The binder in this run lies across a largely helical surface of a bacterial nucleotidyltransferase, where exposed nonpolar side chains are bordered by charged ones. It is a 64-residue minibinder with three helices.

Target: MQIDVSPLAAALASLERAAQRSRQEPEDEEVRDAVIQRFEYTIDLCWKFMQRVLKHAAVPETAIRTKKDLFRESARLGLLDDPELWFRFLESRNETSHICKREVAERVHAEALRFVAPARIFADRLEAFVRA

Starting binder: MTEAEARRAYDEVVRRIREDARRRGRPAPDVESMTPAELVALMDLVDVEPAVGFEILSTLRRAQ

Folding the sequences together gives this model.
């Protein structure tokens, strides 16, 4: 399979670095904004790569109508374990247009930190899958 | 690709990245502070394939 995963790997590494800094400096609003922005890019890339893999696996477009369908089909292929966890991350991703409100920003930031480990698992499995 | 082609492609990519952020109601990313790999990731999000993105950036780097 001729899919270059290096853009996702770079985005995830950037998110991981921001998350580490944010855990050390939890009151730093600039670091929090960086975590949220890198979460946006990383999860968007995750579903873009899910689309690419599913297209190569000849999953019909009629089976993929929503991002939730992407997560379910990706789980069926073994790329992630818990599609409902990814539904929760999608909800947080959809809230990023409202982070001007402090309570929304704090909630999204917390979910972005929780996203890091599942995102790493997905990226590792994706790399192994495209190599097969 | 030539330096002129790479510069035009880069300017168009930056425009797409900024327009995408504006459409989403989010601040535009500071592309000048990104590593080449990070910027290729953003290029991918605006439908510029990674191989093309790396070729653009490598061409501009060589010209500097």
């Amino acid at each position: 399979m001729q899919i270059d995963v290096s853009p996702l790997a770079a985005a995830l590494a950037s998110l991981e670095r921001a998350a580490q800094r944010s855990r050390q400096e939890p009151e730093d609003e600039e670091v929090r904004d960086a975590v949220i922005q890198r979460f946006e890019y990383t999860i968007d890339l995750c579903w873009k790569f899910m689309q690419r893999v599913l297209k190569h696996a000849a999953v019909p477009e009629t089976a993929i109508r929503t991002k939730k369908d992407l997560f379910r089909e990706s789980a069926r292929l073994g790329l992630l374990d818990d599609p409902e966890l990814w539904f929760r991350f999608l909800e947080s991703r959809n809230e990023t247009s409202h982070i001007c409100k402090r309570e929304v920003a704090e909630r999204v930031h917390a979910e972005a930190l929780r996203f890091v480990a599942p995102a790493r698992i997905f990226a590792d499995r994706l790399e192994a899958f495209v190599r097969a | 690709m030539t330096e002129a082609e790479a510069r035009r492609a880069y300017d168009e990519v930056v425009r797409r990245i900024r327009e995408d952020a504006r459409r989403r109601g989010r601040p535009a990313p500071d592309v000048e502070s990104m590593t080449p790999a990070e910027l290729v990731a953003l290029m991918d999000l605006v439908d510029v394939e990674p191989a093309v993105g790396f070729e653009i950036l490598s061409t501009l780097r060589r010209a500097q």

Every structure and outcome here is computed by a structure prediction model, with nothing measured at the bench. Each trial modifies the current lead, initially the starting binder, and is judged against it. Substitutions always refer to the binder.

## Trial 1: R24E/E38K/A41S

Binder R24 makes a backbone hydrogen bond to target S97 and sits near target R93. Binder E38 hydrogen-bonds to target S14 and pairs with target R17, while A41 rests on target P7. What follows from two charge reversals and a serine?

Prediction: Binding diminishes sharply, and no reliable pose emerges. Lysine facing R17 could be repulsive, but the three effects cannot be separated here.

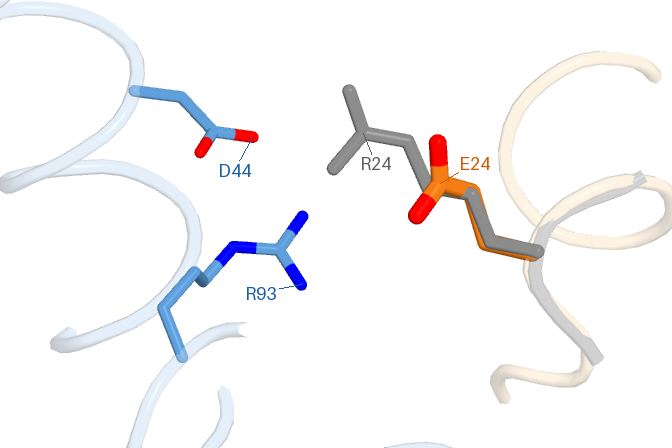
R24E is overlaid on the earlier pose near target D44 and R93, with the old side chain gray, the new one orange and target residues blue. Each close-up shows one of several predicted models, with close polar atoms joined by dashes; the text goes by what most predictions agree on, which may be fewer bonds.

## Trial 2: A41S

Can serine alone replace the helix 2 alanine that meets target P7?

Prediction: Binding falls steeply. Serine still touches P7, but binder R24 loses its bond to target S97 and binder R26 leaves target T96. A hydroxyl may be poorly suited to this nonpolar contact.

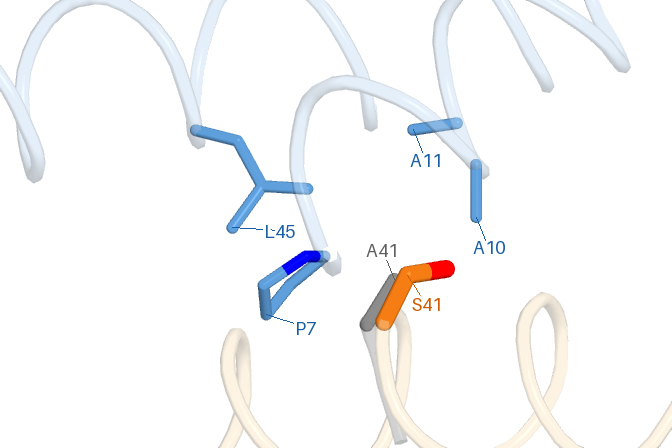
A41S is shown with target P7, A10, A11 and L45.

## Trial 3: A41V

What if binder A41 meets target P7 with a larger, still nonpolar side chain?

Prediction: Valine greatly diminishes binding and leaves the pose uncertain. Its branched side chain may need more room than the site offers.

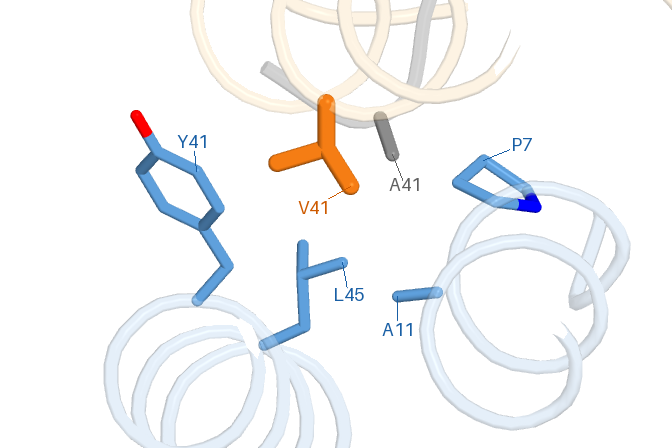
A41V appears beside target P7, A11, Y41 and L45.

## Trial 4: F54H

Binder F54, in helix 3, only grazes target S6. How does a more polar ring fare?

Prediction: Histidine boosts binding, and this variant becomes the current lead. H54 has no persistent target contact, and binder R24 loses its bond to target S97, so the contacts do not explain the gain.

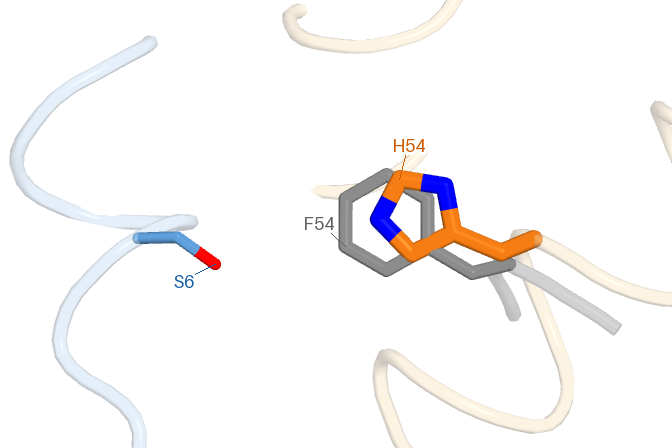
F54H is drawn with target S6.

## Trial 5: E49P

Binder E49 occupies the loop before helix 3, without a lasting target contact. Does a rigid proline matter here?

Prediction: Binding is essentially unchanged, and the substitution is not kept. P49 stays off the target, although neighboring binder P50 now reaches target D4.

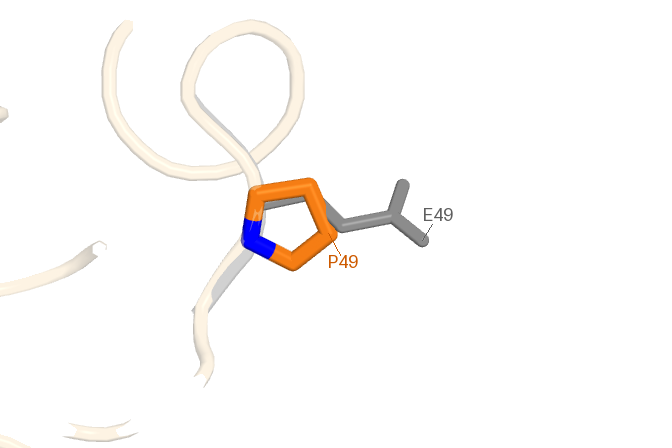
E49P is shown with no target residue close enough to draw.

## Trial 6: R26M/A37M/L42K

Binder R26 extends from a loop to target E40, T96 and I99, forming a salt bridge with E40. In helix 2, A37 brushes target A10 and L42 lies against target Y41. What do two methionines and a lysine do?

Prediction: The combination greatly diminishes binding, with no dependable pose. Removing a salt bridge and placing charge against an aromatic ring are both plausible costs.

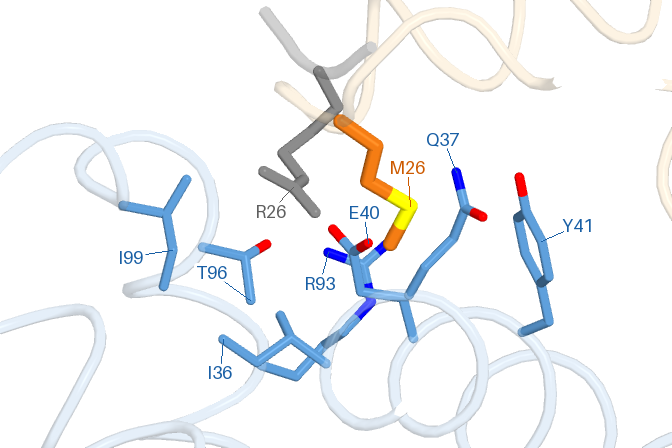
R26M is overlaid on the earlier pose among target residues including E40, T96 and I99.

## Trial 7: P27V

Binder P27 makes only glancing contact with target Q37. What happens when this loop proline becomes valine?

Prediction: Binding diminishes. V27 gains a backbone hydrogen bond to Q37, and other contacts appear, but binder R26 stops packing against target E40 and T96, and binder P29 leaves target Y41. Proline may hold the loop in a shape that serves its neighbors.

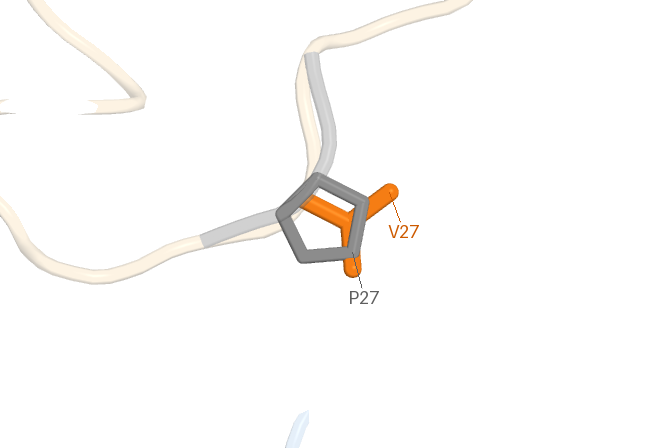
P27V is shown with the old binder laid onto the new pose and no target residue within drawing range.

## Trial 8: R23E/D44E/E55R

Binder D44 touches target P7 and L45 and forms a salt bridge with target R52. Binder R23 and E55 have no stable target contacts. How does a longer acid fare alongside two charge reversals?

Prediction: Binding drops substantially. E44 keeps R52 and L45 but loses P7, while E23 and R55 remain off the target. The lost packing is a possible cause, though not isolated here.

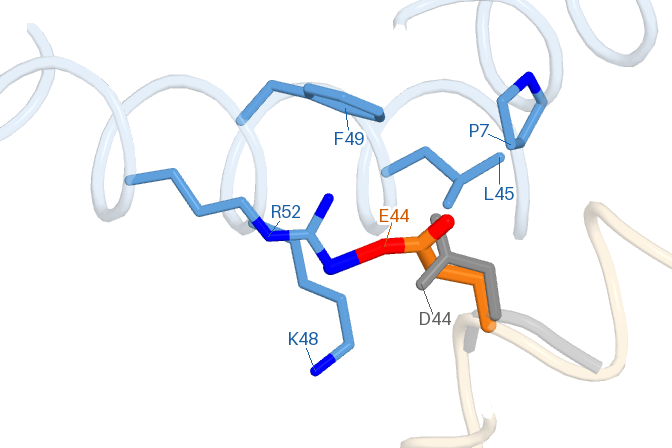
D44E appears with target P7, L45, K48, F49 and R52.

## Trial 9: A41L

How does leucine, longer and branched farther out than valine, do in place of binder A41 against target P7?

Prediction: It strongly diminishes binding, and the model settles on no clear pose. Crowding again seems likely.

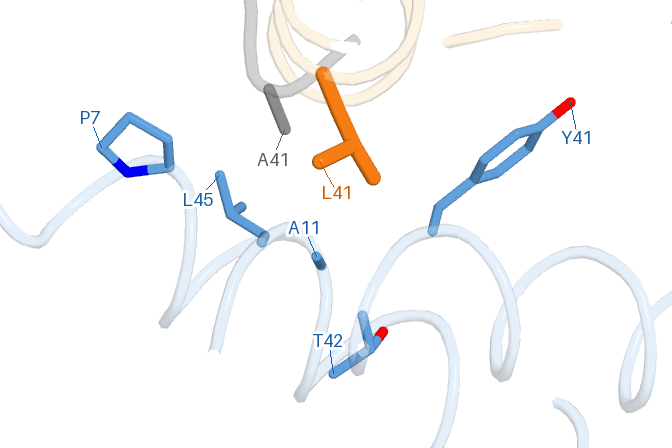
A41L is drawn among target P7, A11, Y41, T42 and L45.

## Trial 10: P29K/L45F/D47Y

Binder P29 rests on target Y41, binder L45 nestles among target Y41, D44, L45 and K48, and binder D47 pairs with that lysine. Can this patch take a positive charge and two aromatic rings?

Prediction: Binding declines sharply, leaving no trustworthy pose. Tyrosine cannot preserve the salt bridge and phenylalanine may overfill the leucine's space, but neither is tested alone.

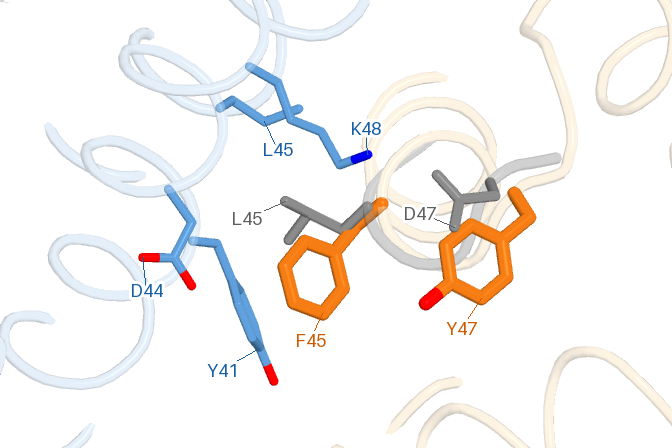
L45F and D47Y are overlaid on the earlier pose beside target Y41, D44, L45 and K48.

## Trial 11: P29Y

What if the binder's loop meets target Y41 with a tyrosine instead of P29?

Prediction: The change diminishes binding, even though Y29 touches both Y41 and target Q37. The extra contact may not repay the loss of proline's backbone restraint.

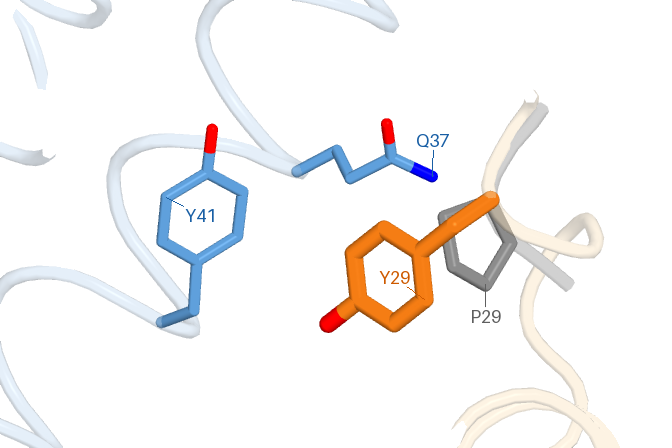
P29Y is shown with target Q37 and Y41.

## Trial 12: P29A

And what if binder P29, against target Y41, becomes a small alanine?

Prediction: Binding diminishes here too. A29 retains the packing and adds a backbone hydrogen bond to Y41. With both large and small replacements faring worse, proline's particular geometry probably matters.

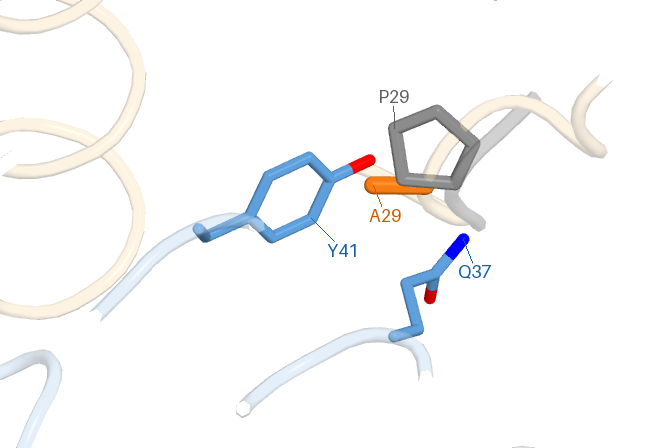
A29 and the original proline of P29A appear beside target Q37 and Y41.

## Trial 13: D44E

Binder D44 contacts target P7, L45 and R52. What does lengthening it by one carbon do on its own?

Prediction: This alone greatly diminishes binding. As in trial 8, the R52 salt bridge and L45 contact survive while P7 is lost, suggesting that length matters even when charge is preserved.

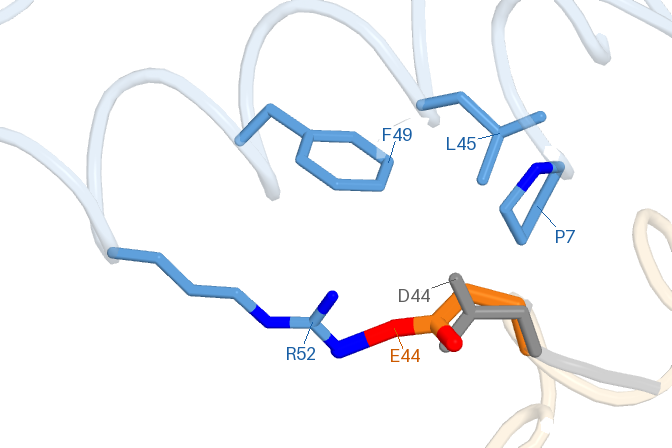
D44E is drawn with target P7, L45, F49 and R52.

## Trial 14: A37D/V46H/E49P

Binder A37 skims target A10, while binder V46 and E49 make no sustained target contact. What comes of changing these three peripheral residues together?

Prediction: The set boosts binding and joins F54H in the current lead. D37 still only skims A10, and H46 and P49 stay off the target. Elsewhere, binder R24 regains target S97 and binder P50 reaches target D4, while binder D44 leaves target L45. The benefit may be indirect. E49P alone was neutral, and no single substitution can take the credit.

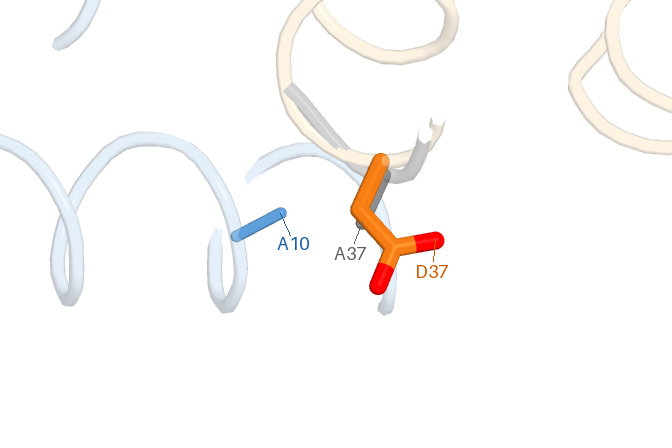
A37D is shown beside target A10.

## Trial 15: A41E

Binder A41 still rests on target P7. How does an acid behave there?

Prediction: Glutamate severely diminishes binding, with no convincing pose. It probably brings both excess bulk and an unpaired charge into a tight, nonpolar site.

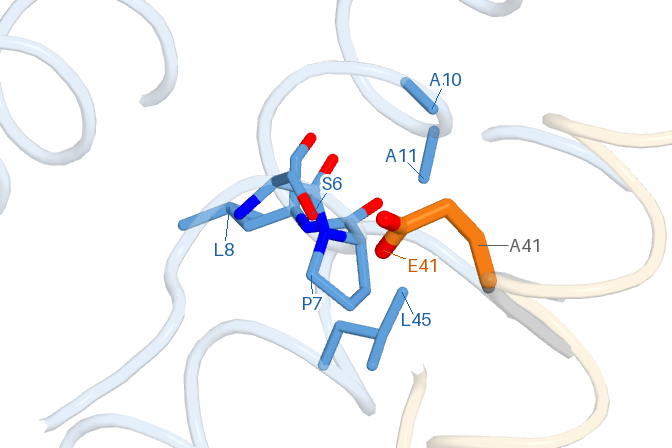
A41E is overlaid on the earlier pose among target residues including P7, A10, A11 and L45.

## Trial 16: P29H/D44A/L45Y

Binder P29 contacts target Y41, binder D44 meets target P7 and R52, and binder L45 lies against target Y41, D44 and L45. What happens with histidine, alanine and tyrosine in their places?

Prediction: Binding is much diminished and the pose is unresolved. Losing the loop proline, removing the R52 salt bridge and enlarging the leucine could each contribute.

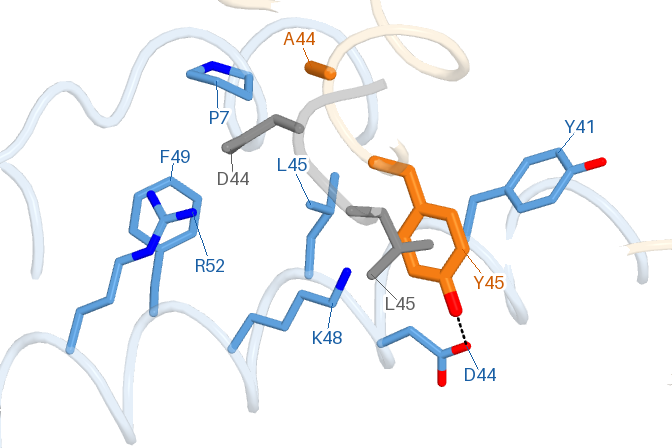
L45Y and D44A appear with target residues including P7, Y41, K48 and R52.

## Trial 17: R24H

In the current lead, binder R24 ends up near the like-charged target R93, but also pairs with target D44 and bonds through the backbone to target S97. How does a shorter, mostly neutral histidine compare?

Prediction: Binding suffers a large drop. H24 holds no steady target contact, binder R26 stops packing on target E40 and T96, and binder P29 leaves target Y41. New packing from helix 2 does not compensate. Arginine's reach and charge may anchor the adjoining loop.

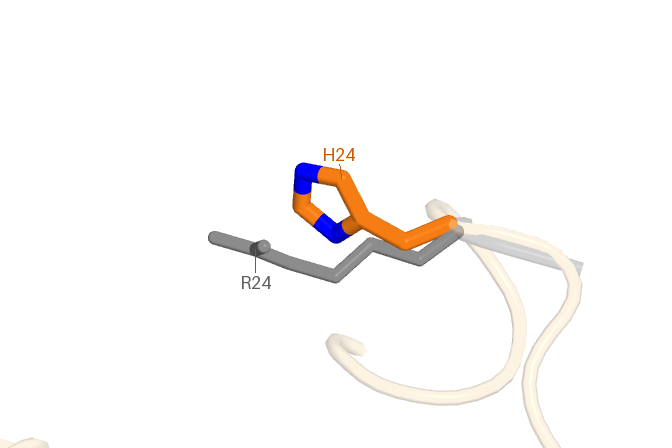
R24H is shown with the old binder laid onto the new pose and no target residue near enough to draw.

## Trial 18: E38R/L45I/P50N

Binder E38 engages target S14 and R17, binder L45 contacts target Y41, D44 and L45, and binder P50 covers target D4 and P7. What do a charge reversal, a leucine isomer and an asparagine do together?

Prediction: They greatly diminish binding, and no credible pose results. Arginine facing R17 may be repulsive, though altered packing at the other two positions could matter as much.

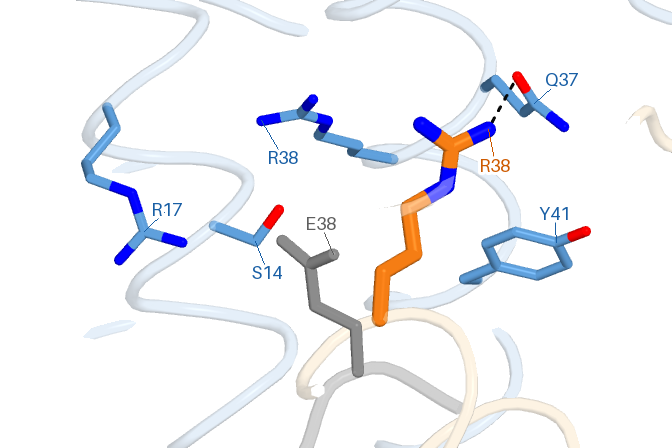
E38R is drawn with target S14, R17, Q37, R38 and Y41.

## What this target favors

The best design comes from trial 14 and carries A37D/V46H/E49P/F54H. Its interface is modelled confidently, and it is predicted to bind much better than the starting binder.

Final binder: MTEAEARRAYDEVVRRIREDARRRGRPAPDVESMTPDELVALMDLHDVPPAVGHEILSTLRRAQ

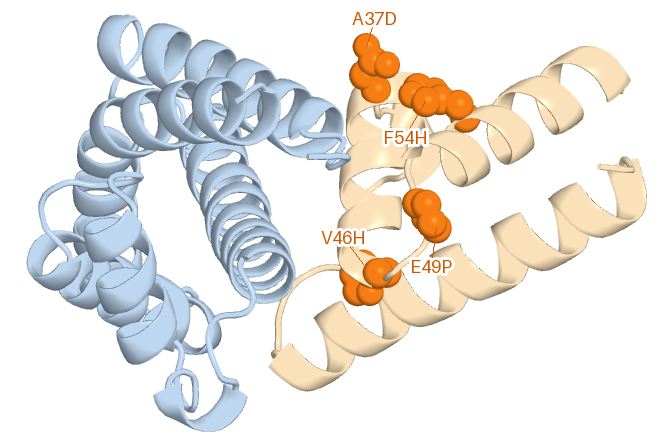
The final complex shows the target in pale blue, the binder in pale orange and the side chains that differ from the start as orange spheres.

The predictions favor preserving the central contacts, since the retained substitutions all lie at positions that hardly touch the target. Single substitutions support alanine at binder position 41 against target P7, a short aspartate at 44 facing target R52, arginine at 24 reaching target D44, and prolines at 27 and 29 in the loop that passes target Y41.

The modelled interface also uses binder R26 against target E40, acids at 38 and 47 against target R17 and K48, leucines at 42 and 45 on target Y41, and P50 over target D4 and P7. These were changed only in combinations, so their individual importance is less certain.

The predictions argue against adding bulk or polarity at binder position 41, lengthening the acid at 44, shortening the arginine at 24 to histidine, or trading a loop proline for an extra hydrogen bond.